Student: The target is a DUF4375 domain-containing protein from the Telluria group, possibly a single domain of it: MPRYSDHYLAQLLAQRDYLALVDLQGVASGWEGFDKNLPSFGWPCPIFVVFELVTWLAQADRSGVWTYYEATPVARSDCVLTTLDSLGAVEFHQQYARGKERWQNYEESEKLDKWIRENEQTLIDWAFTVLIDHPAELASVCD

The starting design is an 81-residue minibinder: MKKITLKQVKEVLDKFKDKLTAKERDIILRIVERMIEANGGKEVPVEEVKKTFYNILLELMKLSPEEVEEIFDAMDEIVEQ

The predicted pose of the binder on its target:
Amino acid sequence: MPRYSDHYLAQLLAQRDYLALVDLQGVASGWEGFDKNLPSFGWPCPIFVVFELVTWLAQADRSGVWTYYEATPVARSDCVLTTLDSLGAVEFHQQYARGKERWQNYEESEKLDKWIRENEQTLIDWAFTVLIDHPAELASVCD
Amino acid sequence: MKKITLKQVKEVLDKFKDKLTAKERDIILRIVERMIEANGGKEVPVEEVKKTFYNILLELMKLSPEEVEEIFDAMDEIVEQ
């Protein structure tokens, strides 16, 4: 069975966990990363925001969320905020925006890390609703 | 085409416990297991593993490009014996 066929994508969407998101991100990014594929979709880009969420979660778990904001160009995080707003992801938008504004403050960054840990499953569940709502775009990024 | 088994990936990852957490190594192994299953056998092209994990290792797991190359070189070495 070809990897990232419609059947494989359906299996990952049914698995509906963090591991499936990391798998999808790896294939979508390939050697070149998401930035090369982004012009094809334009902003706002819901699929790209899901993969940014995966990076955000991973950085929070490994080193603290401040490392995500330190490494992320301001133009990209601005686009993420705009897209979260258009998707109506109110609480995620609010917390992401707080981190974007305050990540250099240790106490604020630590509060956000705690919120992320407490809400990780809710964020993962949300990510899959977005992926399911955009199946053609997801298949195209994985092609 | 060079192919790699799940056992070989595990052996490579065991060499990099100082750079990858146990959770990160487990994530890699579980994804490779699915890649092997999708490939229909007991192994998967090593280039597919490298392509899938290149940006995961850099972005999610915060390895340097040099550290990623070390892991990929170890994969090449173990499949060539």

Where do they meet?

Tutor: The binder's second helix lies along target Y18, L19, V22 and D23, and forms salt bridges with target D61 and R62. Its third helix runs from the target loop holding G30 and W31 toward target T55 and Q59. All structures and outcomes here come from computation, with nothing measured in an experiment.

Student: Taking that as the baseline, what does K50Y+M61V do?

Tutor: This design ranks worse. Both edits are in the third helix. Lysine 50 rests against target W31, while tyrosine finds no steady partner. Valine 61 keeps methionine's hydrogen bond to target R62, which uses the binder's backbone. The lost tryptophan contact may be the cost, but the edits come together.

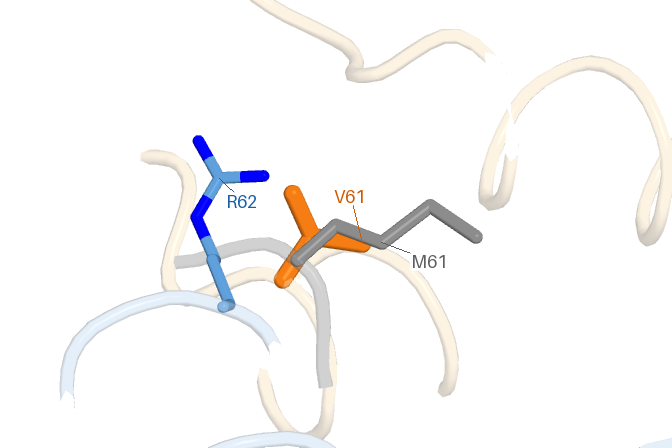
M61V beside target R62, with the old side chain gray, the new one orange and target residues blue. Here and below, any dashes link polar atoms that lie close in one sampled model; the discussion ignores those that don't recur across predictions.

Student: What about R34M+F72V?

Tutor: It is far inferior by the score. In the second helix, arginine 34 hydrogen-bonds to target Q15 and pairs with target D23. Methionine still touches D23 but has no charge to offer. In the fourth helix, shrinking phenylalanine to valine gives up target W31. The binder also shifts, and its K50 and Y54 leave that tryptophan. Either edit could be responsible.

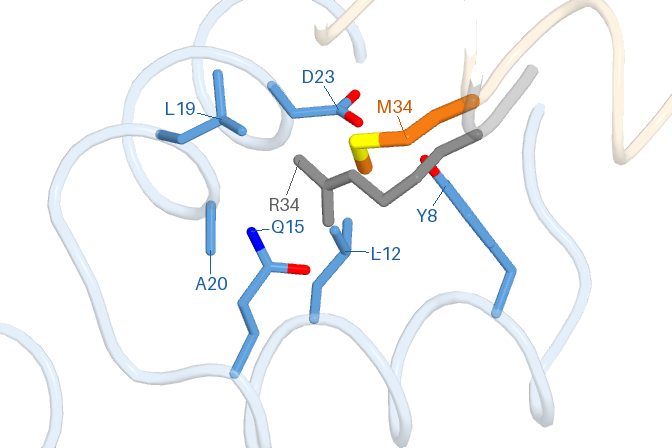
R34M near target Q15, L19 and D23.

Student: And I31N, in the second helix?

Tutor: That is predicted to be damaging. The isoleucine covers target L19, V22 and D23, whereas asparagine reaches only D23. A polar amide is probably a poor match for the hydrophobic surface of L19 and V22.

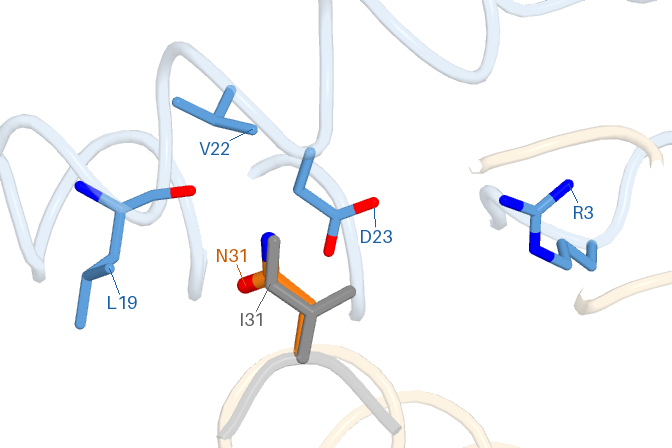
I31N with target L19, V22 and D23.

Student: How does I27V+R30L fare, in the same helix?

Tutor: It ranks far worse. Isoleucine 27 lies against target Y18 and L19, and the shorter valine loses Y18. Position 30 touches target L19 as either arginine or leucine. Binder N55 also loses its hydrogen bond to target G30. Poorer hydrophobic filling is plausible, though removing the arginine may matter too.

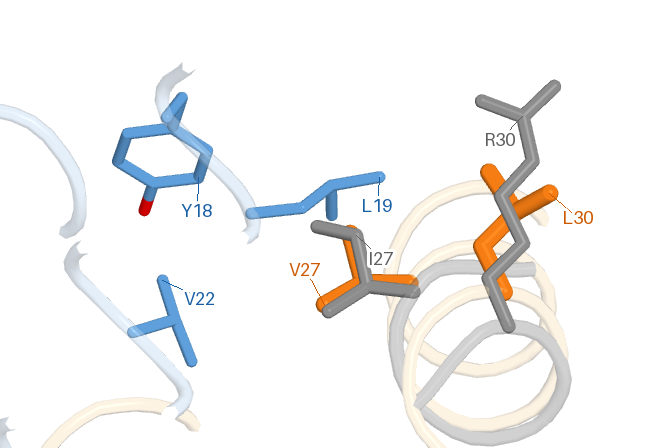
I27V+R30L beside target Y18, L19 and V22.

Student: What happens with I31V?

Tutor: It is predicted to be tolerated, ranking level with the baseline, so isoleucine stays. Like asparagine, valine loses target L19 and V22 and keeps D23. Those lost contacts therefore cannot by themselves explain the asparagine result. Keeping a nonpolar side chain here may matter more than its exact reach.

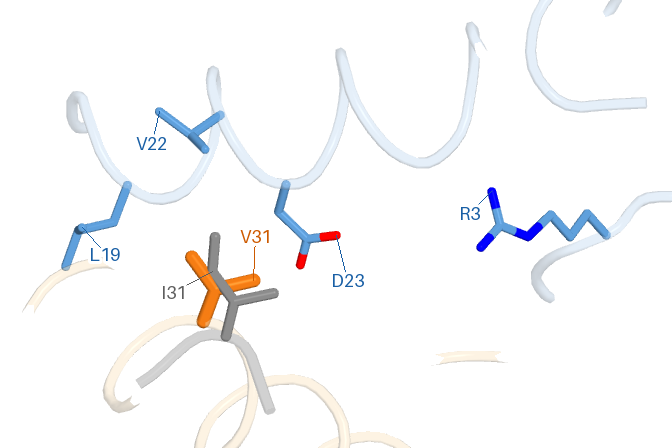
I31V with target L19, V22 and D23.

Student: What comes of E24R+K51R?

Tutor: The pair is predicted to be severely damaging. In the baseline, second-helix E24 forms a salt bridge with target R62, and third-helix K51 lies against target G30 and W31. The edited binder cannot be placed reliably, so there are no new contacts to read. Putting a positive charge opposite R62 is a natural suspect, but it is not tested alone.

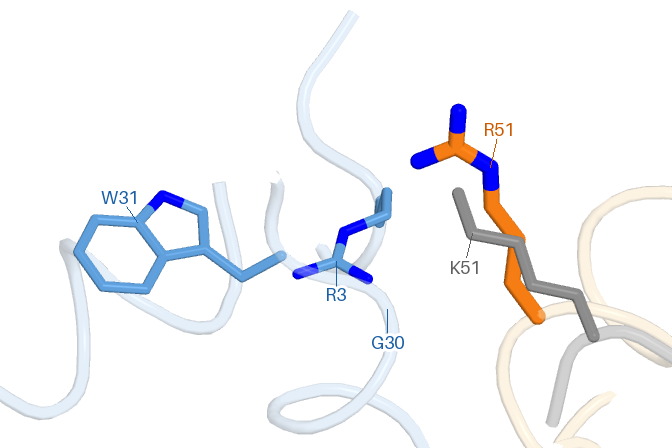
K51R near target R3, G30 and W31.

Student: And K23L?

Tutor: This design ranks far worse. Lysine 23, in the second helix, makes a salt bridge with target D61, while leucine makes no lasting contact. Binder K19 and K62 also lose hold of target R62. With only one edit involved, it is reasonable to infer that this charge pair helps anchor that end of the interface.

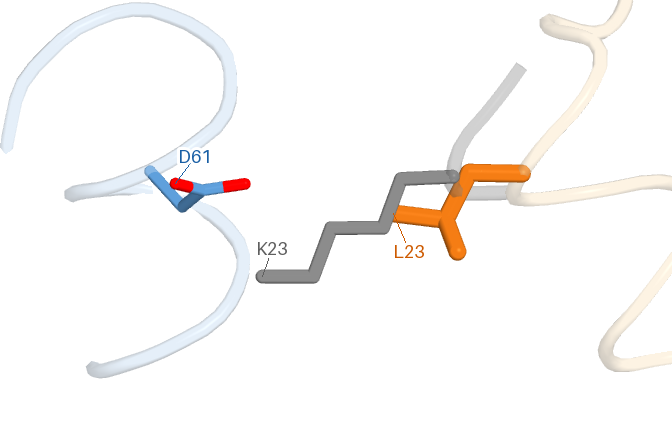
K23L opposite target D61.

Student: What does K50W give?

Tutor: It is inferior by the score. Tryptophan, like tyrosine earlier, fails to keep the lysine's contact with target W31. Binder Y54 loses W31 too, and binder K51 and N55 lose target G30. A flexible lysine can lay its carbon chain along a ring, and a bulky aromatic seems unable to take its place here.

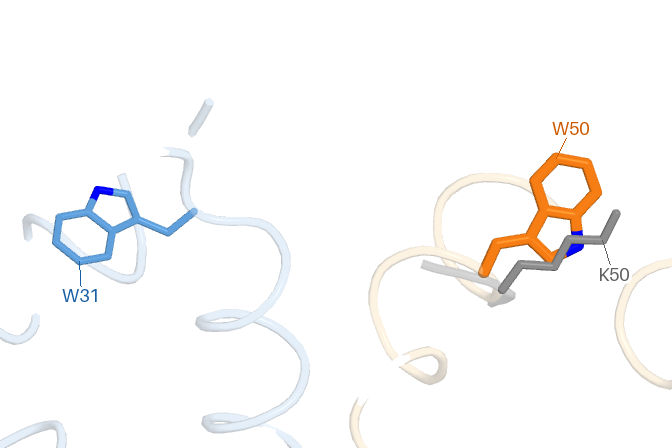
K50W beside target W31.

Student: How about K51Y+E59R, both in the third helix?

Tutor: This design ranks better and becomes the baseline. Tyrosine 51 keeps the lysine's contacts with target G30 and W31, and its broad ring also reaches target R3 and V27. Arginine 59 keeps the backbone hydrogen bond to target Q59 and adds a salt bridge with target E52, though it sits near the positive target R76. Meanwhile, binder R34 swaps its salt bridge from target D23 to D17. This design alone cannot tell us which edit helps.

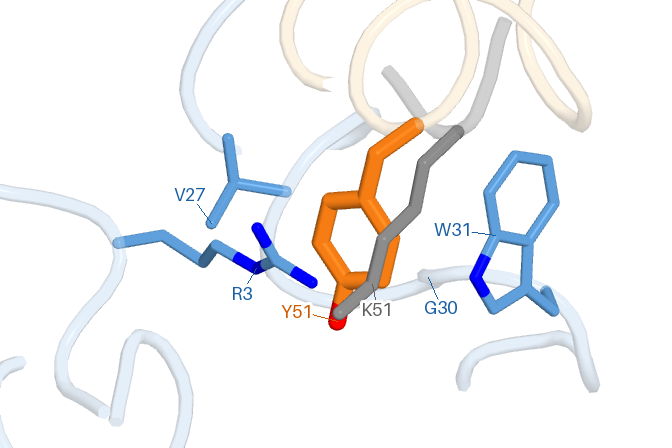
K51Y among target R3, V27, G30 and W31.

Student: On that baseline, what does I31W+K62H do?

Tutor: It is far inferior by the score. Isoleucine 31 sits against target L19, V22 and D23, and lysine 62, in the loop after the third helix, against target Q59 and R62. After the edits, no dependable arrangement of the complex emerges. Tryptophan may be too large for its space, but the histidine could also contribute.

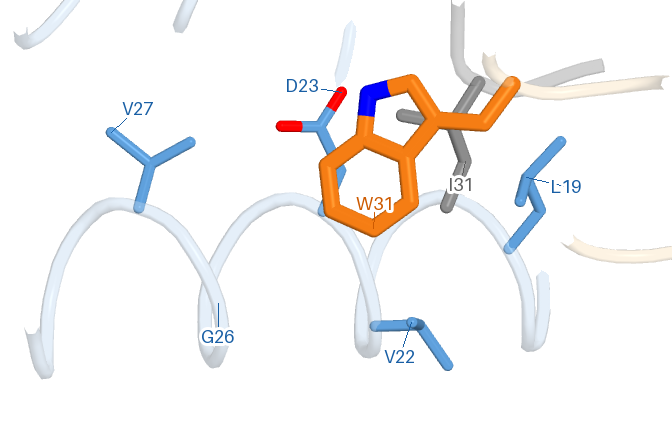
I31W with target L19, V22, D23, G26 and V27.

Student: And R59S?

Tutor: The ranking is essentially unchanged, so arginine stays. Serine gives up the salt bridge with target E52 and escapes the like charge of target R76, effects that may cancel. The backbone hydrogen bond to target Q59 survives. Since arginine is dispensable, the earlier gain probably owes more to Y51, although removing the original glutamate could also have helped.

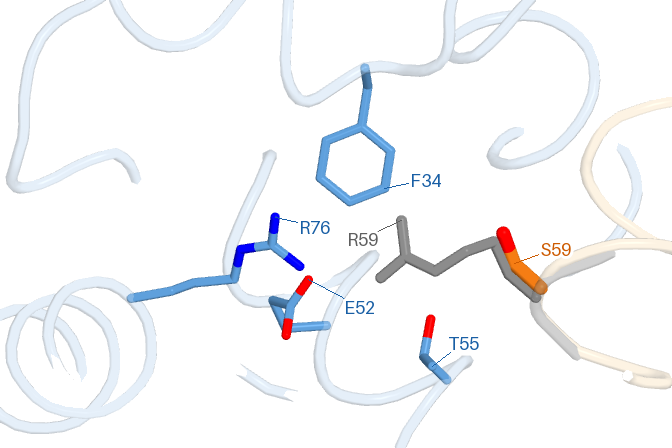
R59S near target E52, T55 and R76.

Student: What is the outcome for L60N?

Tutor: It is predicted to be strongly advantageous, and this design is the new baseline. Leucine 60, late in the third helix, touches target V22, T55 and A58. Asparagine gives up V22, stays against T55 and A58, and hydrogen-bonds to target Q25 and T55. Nearby, binder I56 gains contact with Q25, and binder K62 gains a hydrogen bond to target Q59. The likely lesson is that a spot occupied by leucine can hold polar groups that a small amide satisfies better.

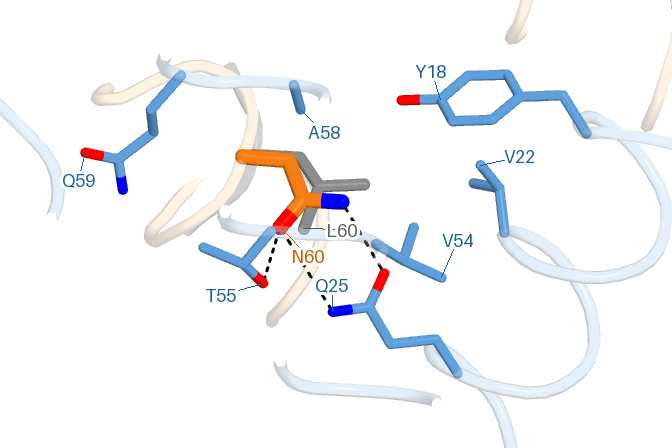
L60N among target V22, Q25, T55 and A58.

Student: What about I56Y, one helical turn earlier?

Tutor: It ranks about the same and is not carried forward. Isoleucine touches target V22, Q25 and G26, while tyrosine keeps only V22. Binder N55 and K62 lose hydrogen bonds, and binder M61 gains contact with target R62. The contacts do not readily explain why these losses cost so little.

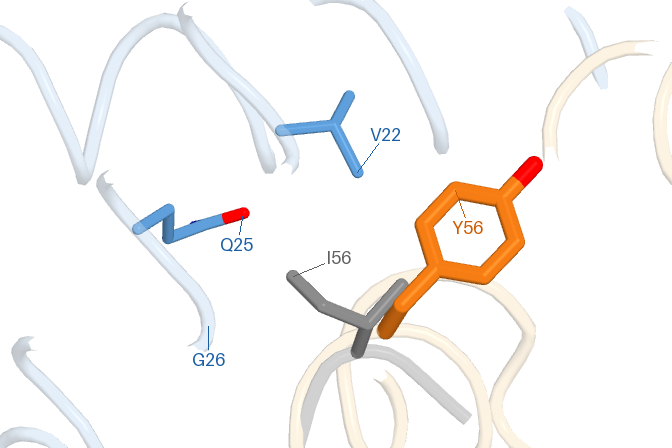
I56Y beside target V22, Q25 and G26.

Student: How does K19M+N60Q compare?

Tutor: It ranks far worse. In the loop before the second helix, methionine 19 keeps lysine's backbone hydrogen bond to target R62. Glutamine 60 still hydrogen-bonds to target Q25 and touches A58, but loses target T55 altogether. Its extra carbon may carry the amide too far to bridge Q25 and T55, though losing the charge at 19 cannot be ruled out as a cause.

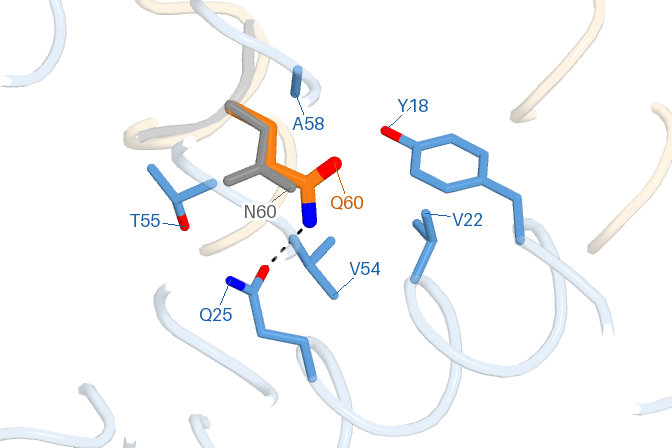
N60Q with target Q25, T55 and A58.

Student: And I31N+E47Y?

Tutor: The combination is predicted to be damaging. Asparagine 31 touches target L19 and hydrogen-bonds to its backbone, but loses the isoleucine's contacts with target V22 and D23. In the third helix, glutamate 47 only grazes target W31, while tyrosine rests against it and adds a hydrogen bond. I31N ranks worse alone on the earlier baseline, so it may be masking a useful tyrosine, but that remains untested.

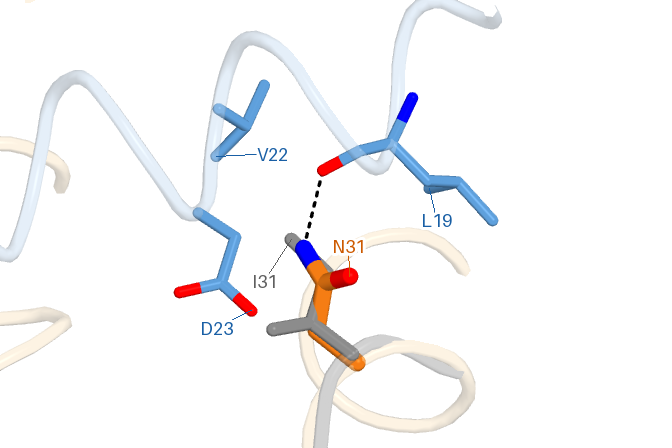
I31N beside target L19, V22 and D23.

Student: What does T21Q do?

Tutor: It is predicted to be tolerated, with no gain, and threonine stays. Either residue, in the loop before the second helix, only brushes target R62. Binder K23 and E24 fit less closely against target D61 and R62 but keep their salt bridges. This position seems peripheral.

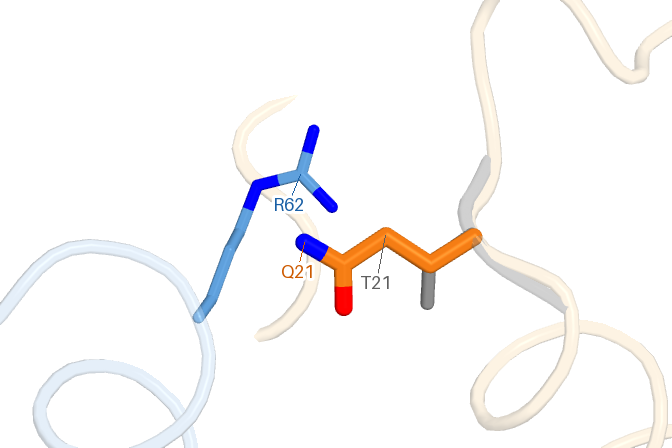
T21Q near target R62.

Student: Which design is best overall?

Tutor: The one carrying K51Y+E59R+L60N, which ranks far better than the start and has a confidently predicted interface: MKKITLKQVKEVLDKFKDKLTAKERDIILRIVERMIEANGGKEVPVEEVKYTFYNILLRNMKLSPEEVEEIFDAMDEIVEQ

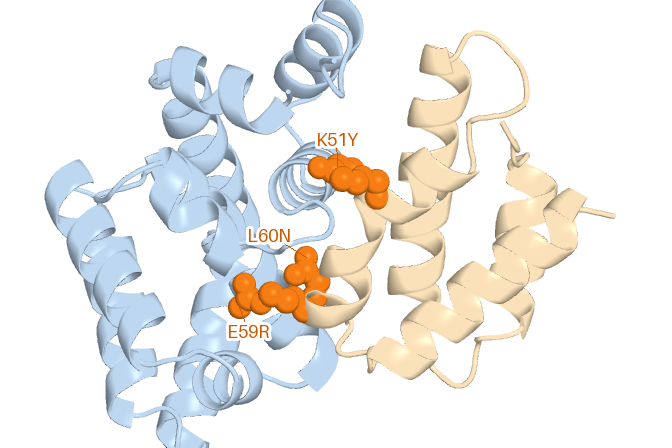
The final complex, with the target pale blue, the binder pale orange and side chains that differ from the start as orange spheres.

Student: So what does this target want from a binder?

Tutor: In the third helix, the predictions favor asparagine at binder position 60, bridging target Q25 and T55. They also favor a design with tyrosine at 51, spanning target R3, V27, G30 and W31, and a flexible lysine at 50 against W31. In the second helix, they favor a positive side chain at 23 for target D61 and a modest hydrophobic one at 31, near target L19 and V22. Keeping binder E24 for target R62, I27 for target Y18 and L19, and R34 for target Q15 and D17 also looks prudent, though that evidence comes from paired edits. Binder positions 21, 56 and 59 accept the alternatives tried.

The predictions argue against leucine at 23, aromatics at 50 and asparagine at 31. With less certainty, they also discourage tryptophan at 31, a positive charge at 24 and lengthening the amide at 60.